User: Which surface of the target, a PTS sugar transporter subunit IIA from Cutibacterium, does this 73-residue minibinder cover?

Target: MKRFLDPTLFFTGRSFDSWRETLDFMCGSMERNGIVPDAFRESVFLREGYSSTVFFRTFAVPHAMNFLGYETKIAVLIPSTPINWETSDVSLVLLLAINEGDYDDFVRFYQPLISVLYDRELFTELRSMSSYHEFMKFLDKQISM

Starting binder: MTKEELKEEIKEALKIAKENIPDDNYPELAKEFVDELPDVSEEVKKKIFAYLVDDGMMLNEGIPLDDFMDSLQ

Here is the predicted structure of the unmutated complex.
């Protein structure tokens, strides 16, 4: 569970004007961490361009068209102000990098994570976390139970 | 084509996709399927393509096909 999250890919206290600037920042962070190949950013932008990855007009889960990660990581942004994501203003962004070898383990983590985000009260509480430690402690309580 | 006919075509594509995962060519196969759909707008084709791509990565869990079809209205 913890291996798919990383404190260097957890962002609070900042925001962006739109989904494009957000994805440039988050993809750049994954590139600097050596998690993804050069092709990843273009693939994420391509996927988002077909149809937005926003759920319930409240959070987005951008990802590539294929499994392009050297490693599997979720970059988390809890923006200080909602980000304009076409017709929605999102208050949480989860950028996925997925290595094909992690596929089964990732899905077992991803599905409960998404269920937490679908719960309005849990989403509100998760979004209020101010540190990676608090965020992980909350998720461990909700998913590991 | 009717909404119901389109739903059945998407169901069949999803079934074929599951049988061909992990084929490196899946996005290309999904594109070919979508491009051949008759009487479907380019806007709707883009949405169907994204849905198929996400299904091949098992990332569209929690979006049942019926809910997706309703979103195409």
């Amino acid at each position: 569970m913890k291996r798919f999250l990383d404190p260097t890919l957890f962002f609070t206290g900042r925001s962006f004007d739109s989904w494009r600037e957000t994805l440039d920042f988050m993809c750049g962070s994954m590139e600097r961490n050596g998690i993804v190949p050069d092709a990843f950013r273009e693939s994420v932008f391509l996927r988002e361009g077909y149809s937005s990855t926003v759920f319930f007009r409240t959070f987005a889960v951008p990802h590539a068209m294929n499994f392009l990660g050297y490693e599997t990581k979720i970059a988390v942004l809890i923006p200080s102000t909602p980000i304009n994501w076409e017709t929605s203003d999102v208050s949480l962004v989860l950028l996925l990098a997925i290595n094909e070898g992690d596929y089964d383990d990732f899905v077992r983590f991803y599905q409960p994570l998404i269920s937490v985000l679908y719960d309005r009260e849990l989403f509100t509480e998760l979004r209020s976390m101010s540190s990676y430690h608090e965020f992980m402690k909350f998720l461990d309580k909700q998913i590991s139970m | 084509m009717t909404k119901e006919e389109l739903k059945e075509e998407i169901k069949e594509a999803l079934k074929i996709a599951k049988e061909n995962i992990p084929d490196d060519n899946y996005p290309e196969l999904a594109k070919e399927f979508v491009d051949e759909l008759p009487d479907v707008s380019e806007e709707v084709k883009k949405k169907i393509f994204a849905y198929l791509v996400d299904d091949g990565m098992m990332l569209n869990e929690g979006i049942p096909l019926d809910d997706f079809m309703d979103s195409l209205q």

Advisor: It covers a patch of loops and flanking helices. The binder's third helix lies across target Tyr50, Met65 and Phe67, with binder Asp54 forming a salt bridge to target Arg47 and a hydrogen bond to His63. In the following loop, binder Leu59 nestles among target His63, Leu96, Ile98 and Tyr110. All structures and binding outcomes here are computed, not measured.

User: Each mutant alters the best binder so far, the parent. What is expected from swapping aspartate 24 to histidine, aspartate 54 to glutamine and methionine 57 to phenylalanine?

Advisor: Binding is likely much impaired, and the mutant cannot be placed reliably. Neutral glutamine cannot keep the salt bridge to target Arg47, and rigid phenylalanine may crowd target Asn66 and Phe67. Either could contribute.

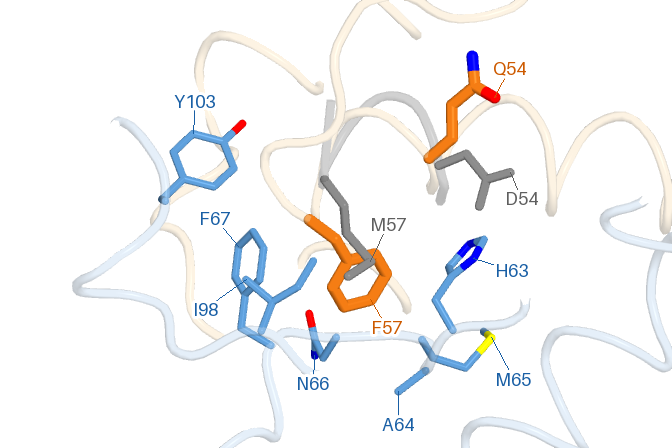
Methionine 57 to phenylalanine and aspartate 54 to glutamine on the parent's pose, near target His63, Asn66 and Phe67, with old side chains gray, new ones orange and the target blue. Dashes in these pictures mark polar contacts in a single prediction; the text goes by what most predictions agree on, which may be fewer bonds.

User: What do aspartate 24 to asparagine, lysine 46 to leucine, aspartate 54 to asparagine and glutamate 61 to leucine do?

Advisor: They are predicted to impair binding severely, leaving no dependable pose. Asparagine keeps Asp54's shape without the charge that suits target Arg47, though the swaps facing target Tyr50 and Gln111 could also matter.

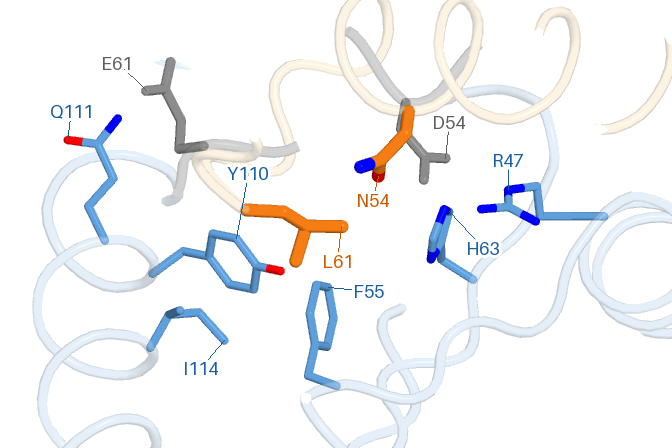
Glutamate 61 to leucine and aspartate 54 to asparagine on the parent's pose, near target Arg47, His63 and Gln111.

User: Gain, loss or no change from glycine 62 to histidine?

Advisor: A predicted gain, making this the parent. Glycine only grazes target Tyr118, whereas histidine rests against both Ile114 and Tyr118. Its ring probably covers greasy surface that glycine leaves bare.

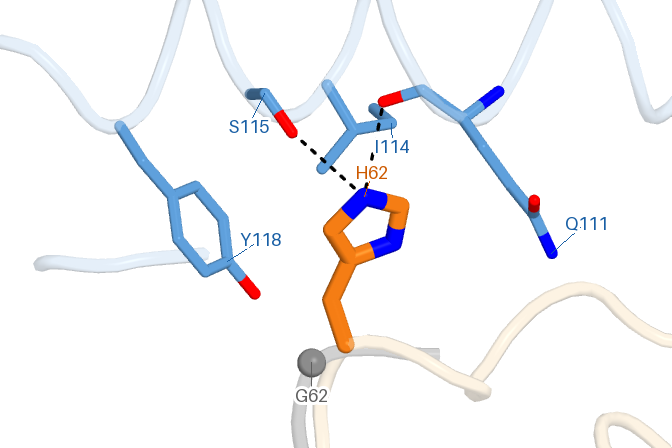
Glycine 62 to histidine, beside target Ile114 and Tyr118.

User: How do proline 22 to arginine, lysine 47 to leucine and methionine 58 to isoleucine compare with that parent?

Advisor: Binding is likely impaired. Arg22 keeps proline's contact with target Glu100, adds Tyr103 and forms a salt bridge to Asp104, while the other swaps retain their neighbors. The contacts don't explain the drop.

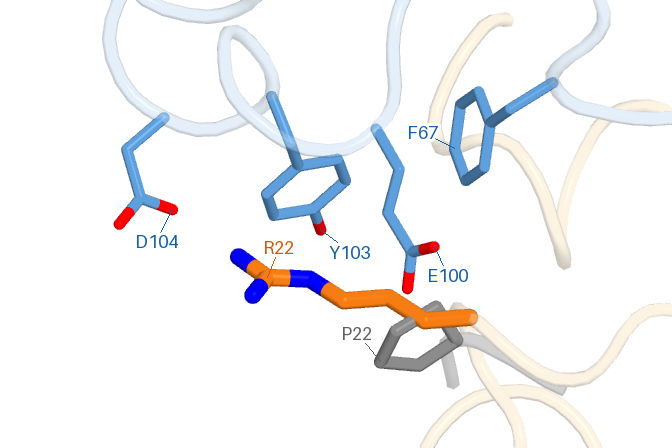
Proline 22 to arginine, near target Glu100, Tyr103 and Asp104.

User: What happens with lysine 47 to leucine, glycine 56 to isoleucine and histidine 62 to asparagine?

Advisor: Predicted binding falls sharply, and placement becomes uncertain. Asparagine gives up the ring against target Ile114 and Tyr118, and branched isoleucine may not fit where glycine skims target Phe67 and Tyr103.

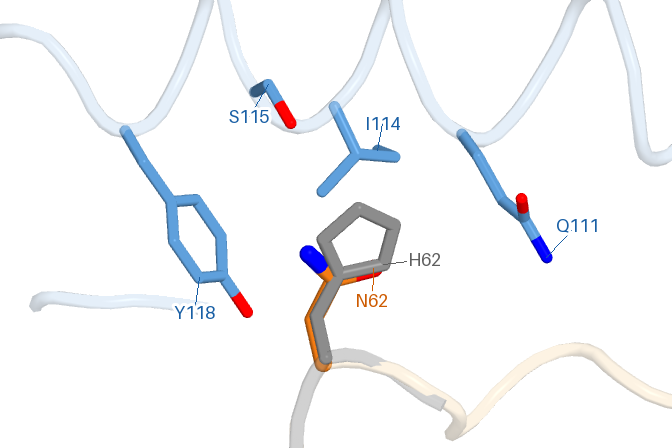
Histidine 62 to asparagine, near target Ile114 and Tyr118.

User: Gain or loss from methionine 58 to leucine?

Advisor: Essentially no change is predicted, so the parent stays. Both hydrophobic side chains lean on target Tyr103 and Val107, which seem indifferent between them.

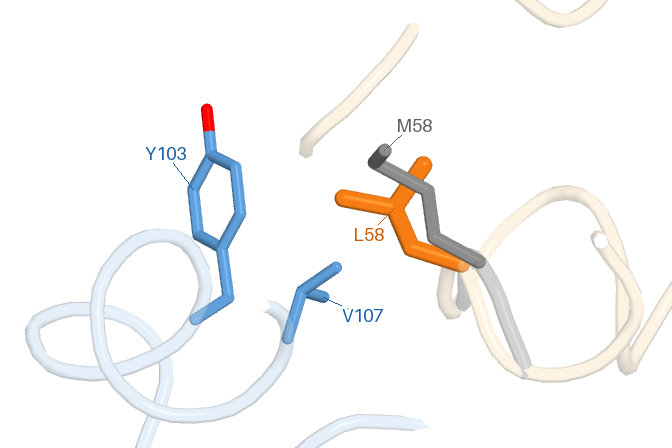
Methionine 58 to leucine, beside target Tyr103 and Val107.

User: What is expected from alanine 50 to glutamine, valine 53 to isoleucine, leucine 59 to tryptophan and isoleucine 63 to leucine?

Advisor: Binding is likely far weaker, with no trustworthy pose. Binder Leu59 fills a hydrophobic pocket and hydrogen-bonds through its backbone to target Tyr110. Tryptophan may be too large there, although the swaps facing target Met65 and Phe55 cloud the cause.

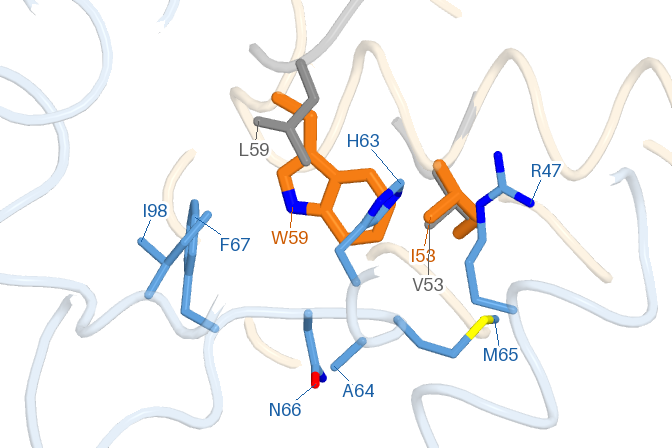
Leucine 59 to tryptophan and valine 53 to isoleucine on the parent's pose, near target His63, Met65 and Ile98.

User: What do isoleucine 21 to leucine, phenylalanine 49 to tyrosine and valine 53 to glutamate do?

Advisor: They badly impair predicted binding, and no pose is convincing. In the parent, Ile21 touches target Tyr103, while Phe49 and Val53 cover target Met65. Putting glutamate's charge against that nonpolar side chain is a plausible cause.

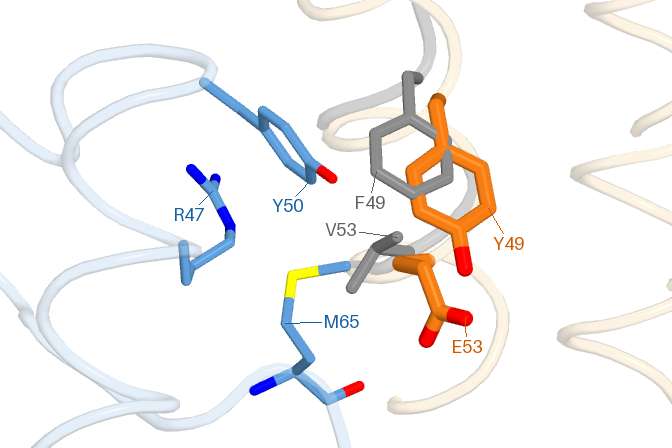
Phenylalanine 49 to tyrosine and valine 53 to glutamate, near target Arg47, Tyr50 and Met65.

User: Gain or loss from proline 27 to glutamine, aspartate 54 to methionine, glycine 56 to arginine and leucine 59 to phenylalanine?

Advisor: A large predicted loss, without a reliable structure. The mutant removes the charge paired with target Arg47 and adds bulk at both 56 and 59, so several explanations compete.

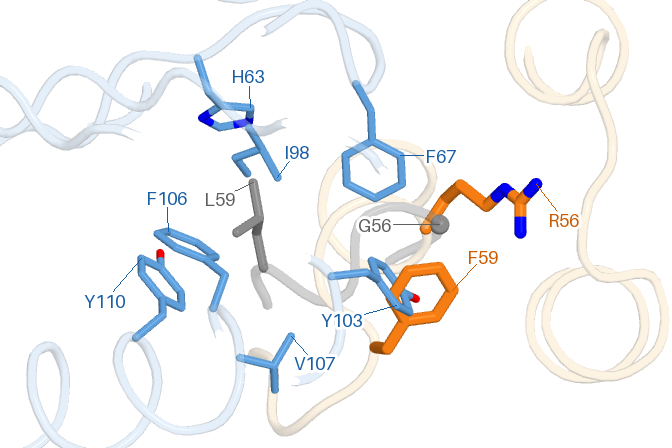
Leucine 59 to phenylalanine and glycine 56 to arginine on the parent's pose, near target His63, Tyr103 and Tyr110.

User: How do alanine 17 to valine, isoleucine 21 to valine, tyrosine 26 to histidine and methionine 57 to leucine fare?

Advisor: Binding is likely improved, and all four carry forward. Binder residue 21 shifts from target Tyr103 to Phe67. His26 hydrogen-bonds to the backbone of target Met65, where tyrosine made no lasting contact, and Leu57 adds Met65 to its contacts with Asn66 and Phe67. Binder Asp24 gains a hydrogen bond to target Asn66, while Val17 stays off the interface. Together they seem to grip this target loop more closely.

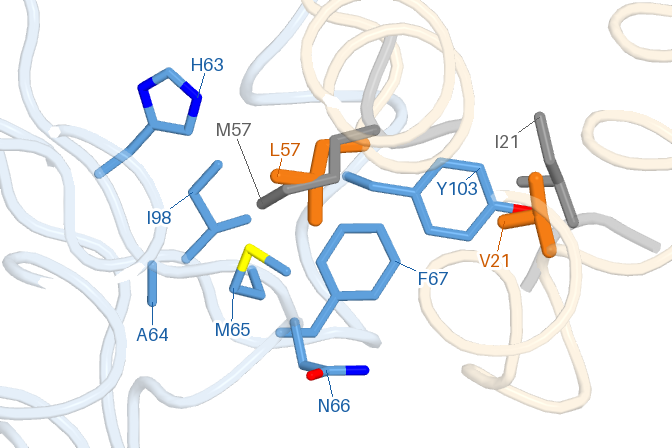
Methionine 57 to leucine and isoleucine 21 to valine, near target Met65, Asn66 and Phe67.

User: What happens with valine 21 to glycine, glycine 56 to alanine and leucine 59 to methionine?

Advisor: Predicted binding suffers greatly. Gly21 loses target Phe67, and Met59 stays in the pocket but loses Tyr110. Ala56 makes no steady contact. Binder Pro22 picks up Phe67, but Leu57 slips off target Met65, suggesting a looser fit overall.

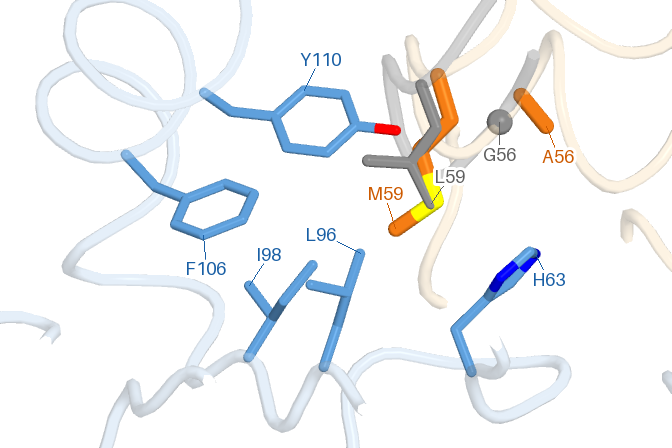
Leucine 59 to methionine and glycine 56 to alanine, near target His63, Leu96, Ile98 and Tyr110.

User: Gain or loss from lysine 47 to phenylalanine, phenylalanine 49 to leucine, aspartate 54 to asparagine and glutamate 61 to glutamine?

Advisor: A heavy predicted loss, with the pose unresolved. The mutant drops the ring covering target Tyr50 and Met65 and neutralizes the acids facing target Arg47 and Gln111. Every mutant lacking Asp54 has fared badly, though always with other swaps present.

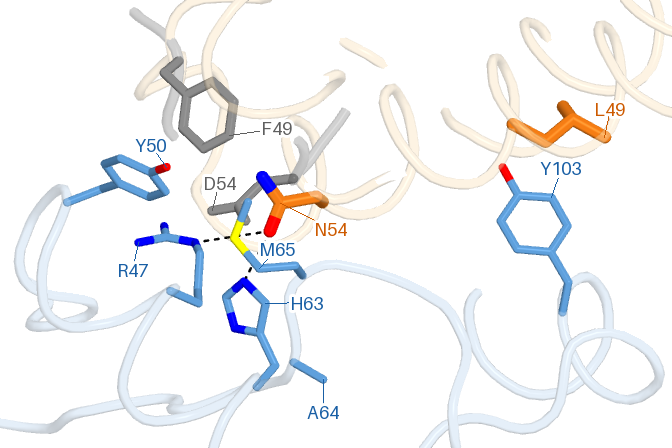
Aspartate 54 to asparagine and phenylalanine 49 to leucine, near target Arg47, Tyr50, His63 and Met65.

User: What is expected from lysine 46 to arginine, glycine 56 to alanine and methionine 58 to glycine?

Advisor: Binding is likely improved, giving a new parent. Arg46 lies against target Tyr50 as lysine did, Ala56 has no steady partner, and Gly58 keeps only faint contact with target Tyr103 and Val107. The contacts don't account for the gain, though arginine's flat tip may suit the aromatic ring and glycine may relax the binder's loop.

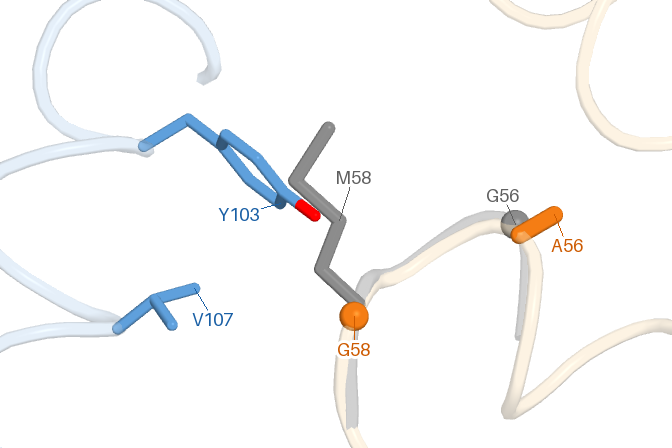
Methionine 58 to glycine and glycine 56 to alanine, near target Tyr103 and Val107.

User: What do proline 22 to phenylalanine, valine 44 to alanine and asparagine 60 to threonine do?

Advisor: They enhance predicted binding, and all carry forward. Where proline made no stable contact, Phe22 meets target Phe67, Glu100 and Tyr103. Binder Lys18, Asp24 and His62 gain hydrogen bonds to target Tyr103, Asn66 and Tyr118, respectively. Positions 44 and 60 stay off the interface, so aromatic packing is a plausible but untested explanation.

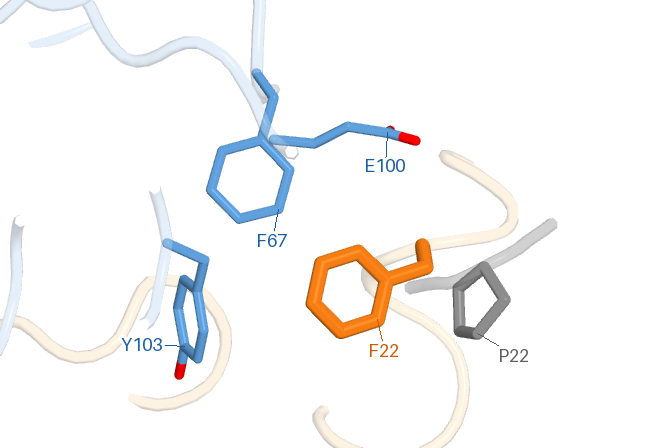
Proline 22 to phenylalanine, among target Phe67, Glu100 and Tyr103.

User: Gain or loss from lysine 18 to tyrosine, arginine 46 to leucine and histidine 62 to valine?

Advisor: A large predicted loss. Val62 still touches target Ile114 and Tyr118 but lacks histidine's hydrogen bonds to Ser115 and the Gln111 backbone. Tyr18 loses the hydrogen bond to target Tyr103, while Leu46 keeps Tyr50. Nonpolar contact apparently cannot replace those polar links.

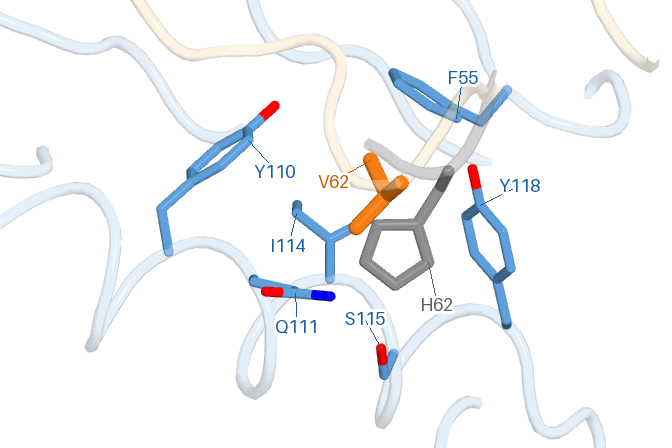
Histidine 62 to valine, near target Gln111, Ile114, Ser115 and Tyr118.

User: How do arginine 46 to glutamine, lysine 47 to tyrosine and phenylalanine 49 to lysine fare?

Advisor: Binding is likely much impaired, and the binder sits differently. Gln46 and Tyr47 both touch target Tyr50, but Lys49 leaves it and only brushes Met65. A charge probably suits this hydrophobic spot poorly.

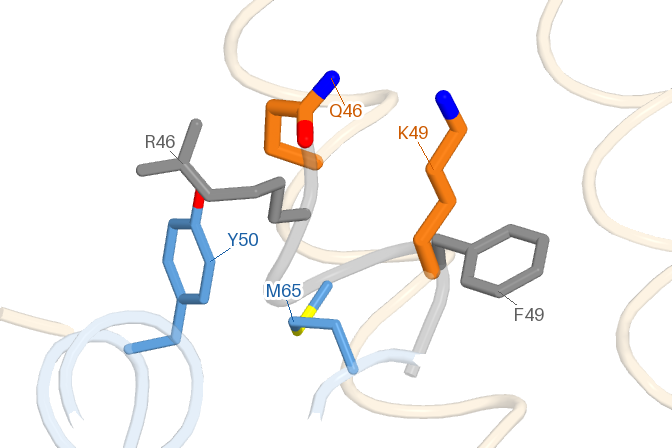
Arginine 46 to glutamine and phenylalanine 49 to lysine, with the parent laid onto the mutant's pose, near target Tyr50 and Met65.

User: What happens with phenylalanine 49 to tyrosine, valine 53 to isoleucine and glutamate 61 to aspartate?

Advisor: Predicted binding is about unchanged, and the parent stays. Tyr49 and Ile53 preserve the cover over target Tyr50 and Met65, while the shorter Asp61 touches target Gln111 without its hydrogen bond. Tolerance of Tyr49 and Ile53 suggests that their companion swaps caused the earlier losses, though the parent has since changed.

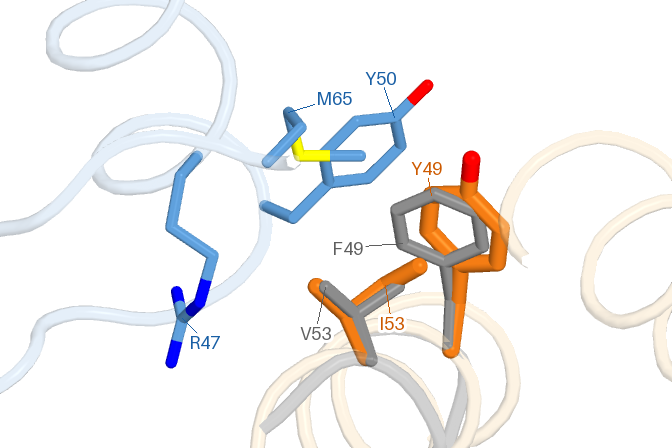
Phenylalanine 49 to tyrosine and valine 53 to isoleucine, near target Tyr50 and Met65.

User: Gain or loss from arginine 46 to leucine, glycine 58 to methionine and histidine 62 to tryptophan?

Advisor: A steep predicted loss. Trp62 reaches target Phe55 and Tyr110 but forfeits histidine's hydrogen bonds, and binder Lys18 and Asp24 lose theirs too. Met58 regains target Tyr103 and Val107, and Leu46 keeps Tyr50. Extra bulk seems not to compensate, though Leu46 also accompanied Val62 and may share the blame.

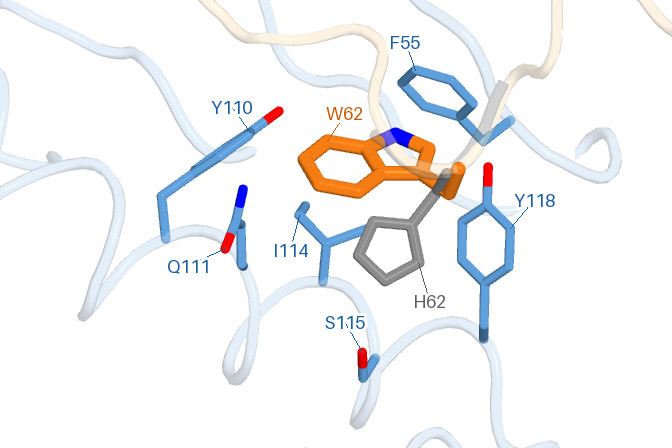
Histidine 62 to tryptophan, near target Phe55, Tyr110, Ile114 and Tyr118.

User: Which design comes out best?

Advisor: The mutant that introduced Phe22, Ala44 and Thr60, which inherits Val17, Val21, His26, Arg46, Ala56, Leu57, Gly58 and His62. It is predicted to bind far better than the start, with a confidently modelled interface.

Final binder: MTKEELKEEIKEALKIVKENVFDDNHPELAKEFVDELPDVSEEAKRKIFAYLVDDALGLTEHIPLDDFMDSLQ

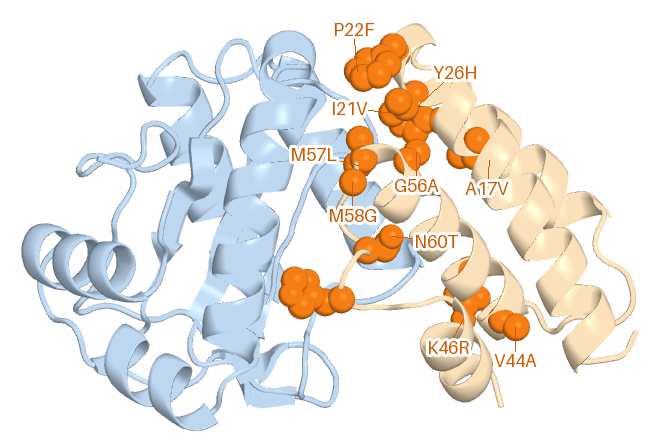
The final complex, with the target pale blue, the binder pale orange and side chains differing from the start as orange spheres.

User: What does this target want from a binder?

Advisor: The predictions favor hydrophobic cover over the target loop from Met65 to Phe67: an aromatic ring at binder position 49, aliphatic side chains at 21, 53 and 57, and phenylalanine at 22. Leucine at 59 suits the pocket formed by target His63, Leu96 and Tyr110, with binder Ile63 against target Phe55 and Arg46 against Tyr50.

They also favor well-placed polar groups: binder Asp54 for target Arg47 and His63, His26 for the Met65 backbone, and Lys18 for Tyr103. Histidine at 62, the only gain isolated by a single swap, combines packing against the target helix with hydrogen bonds to it. Position 58 needs no large side chain.

The predictions disfavor neutralizing Asp54, putting charges at 49 or 53, placing anything bulky at 56, and replacing Leu59 or His62, though these warnings all come from combined swaps.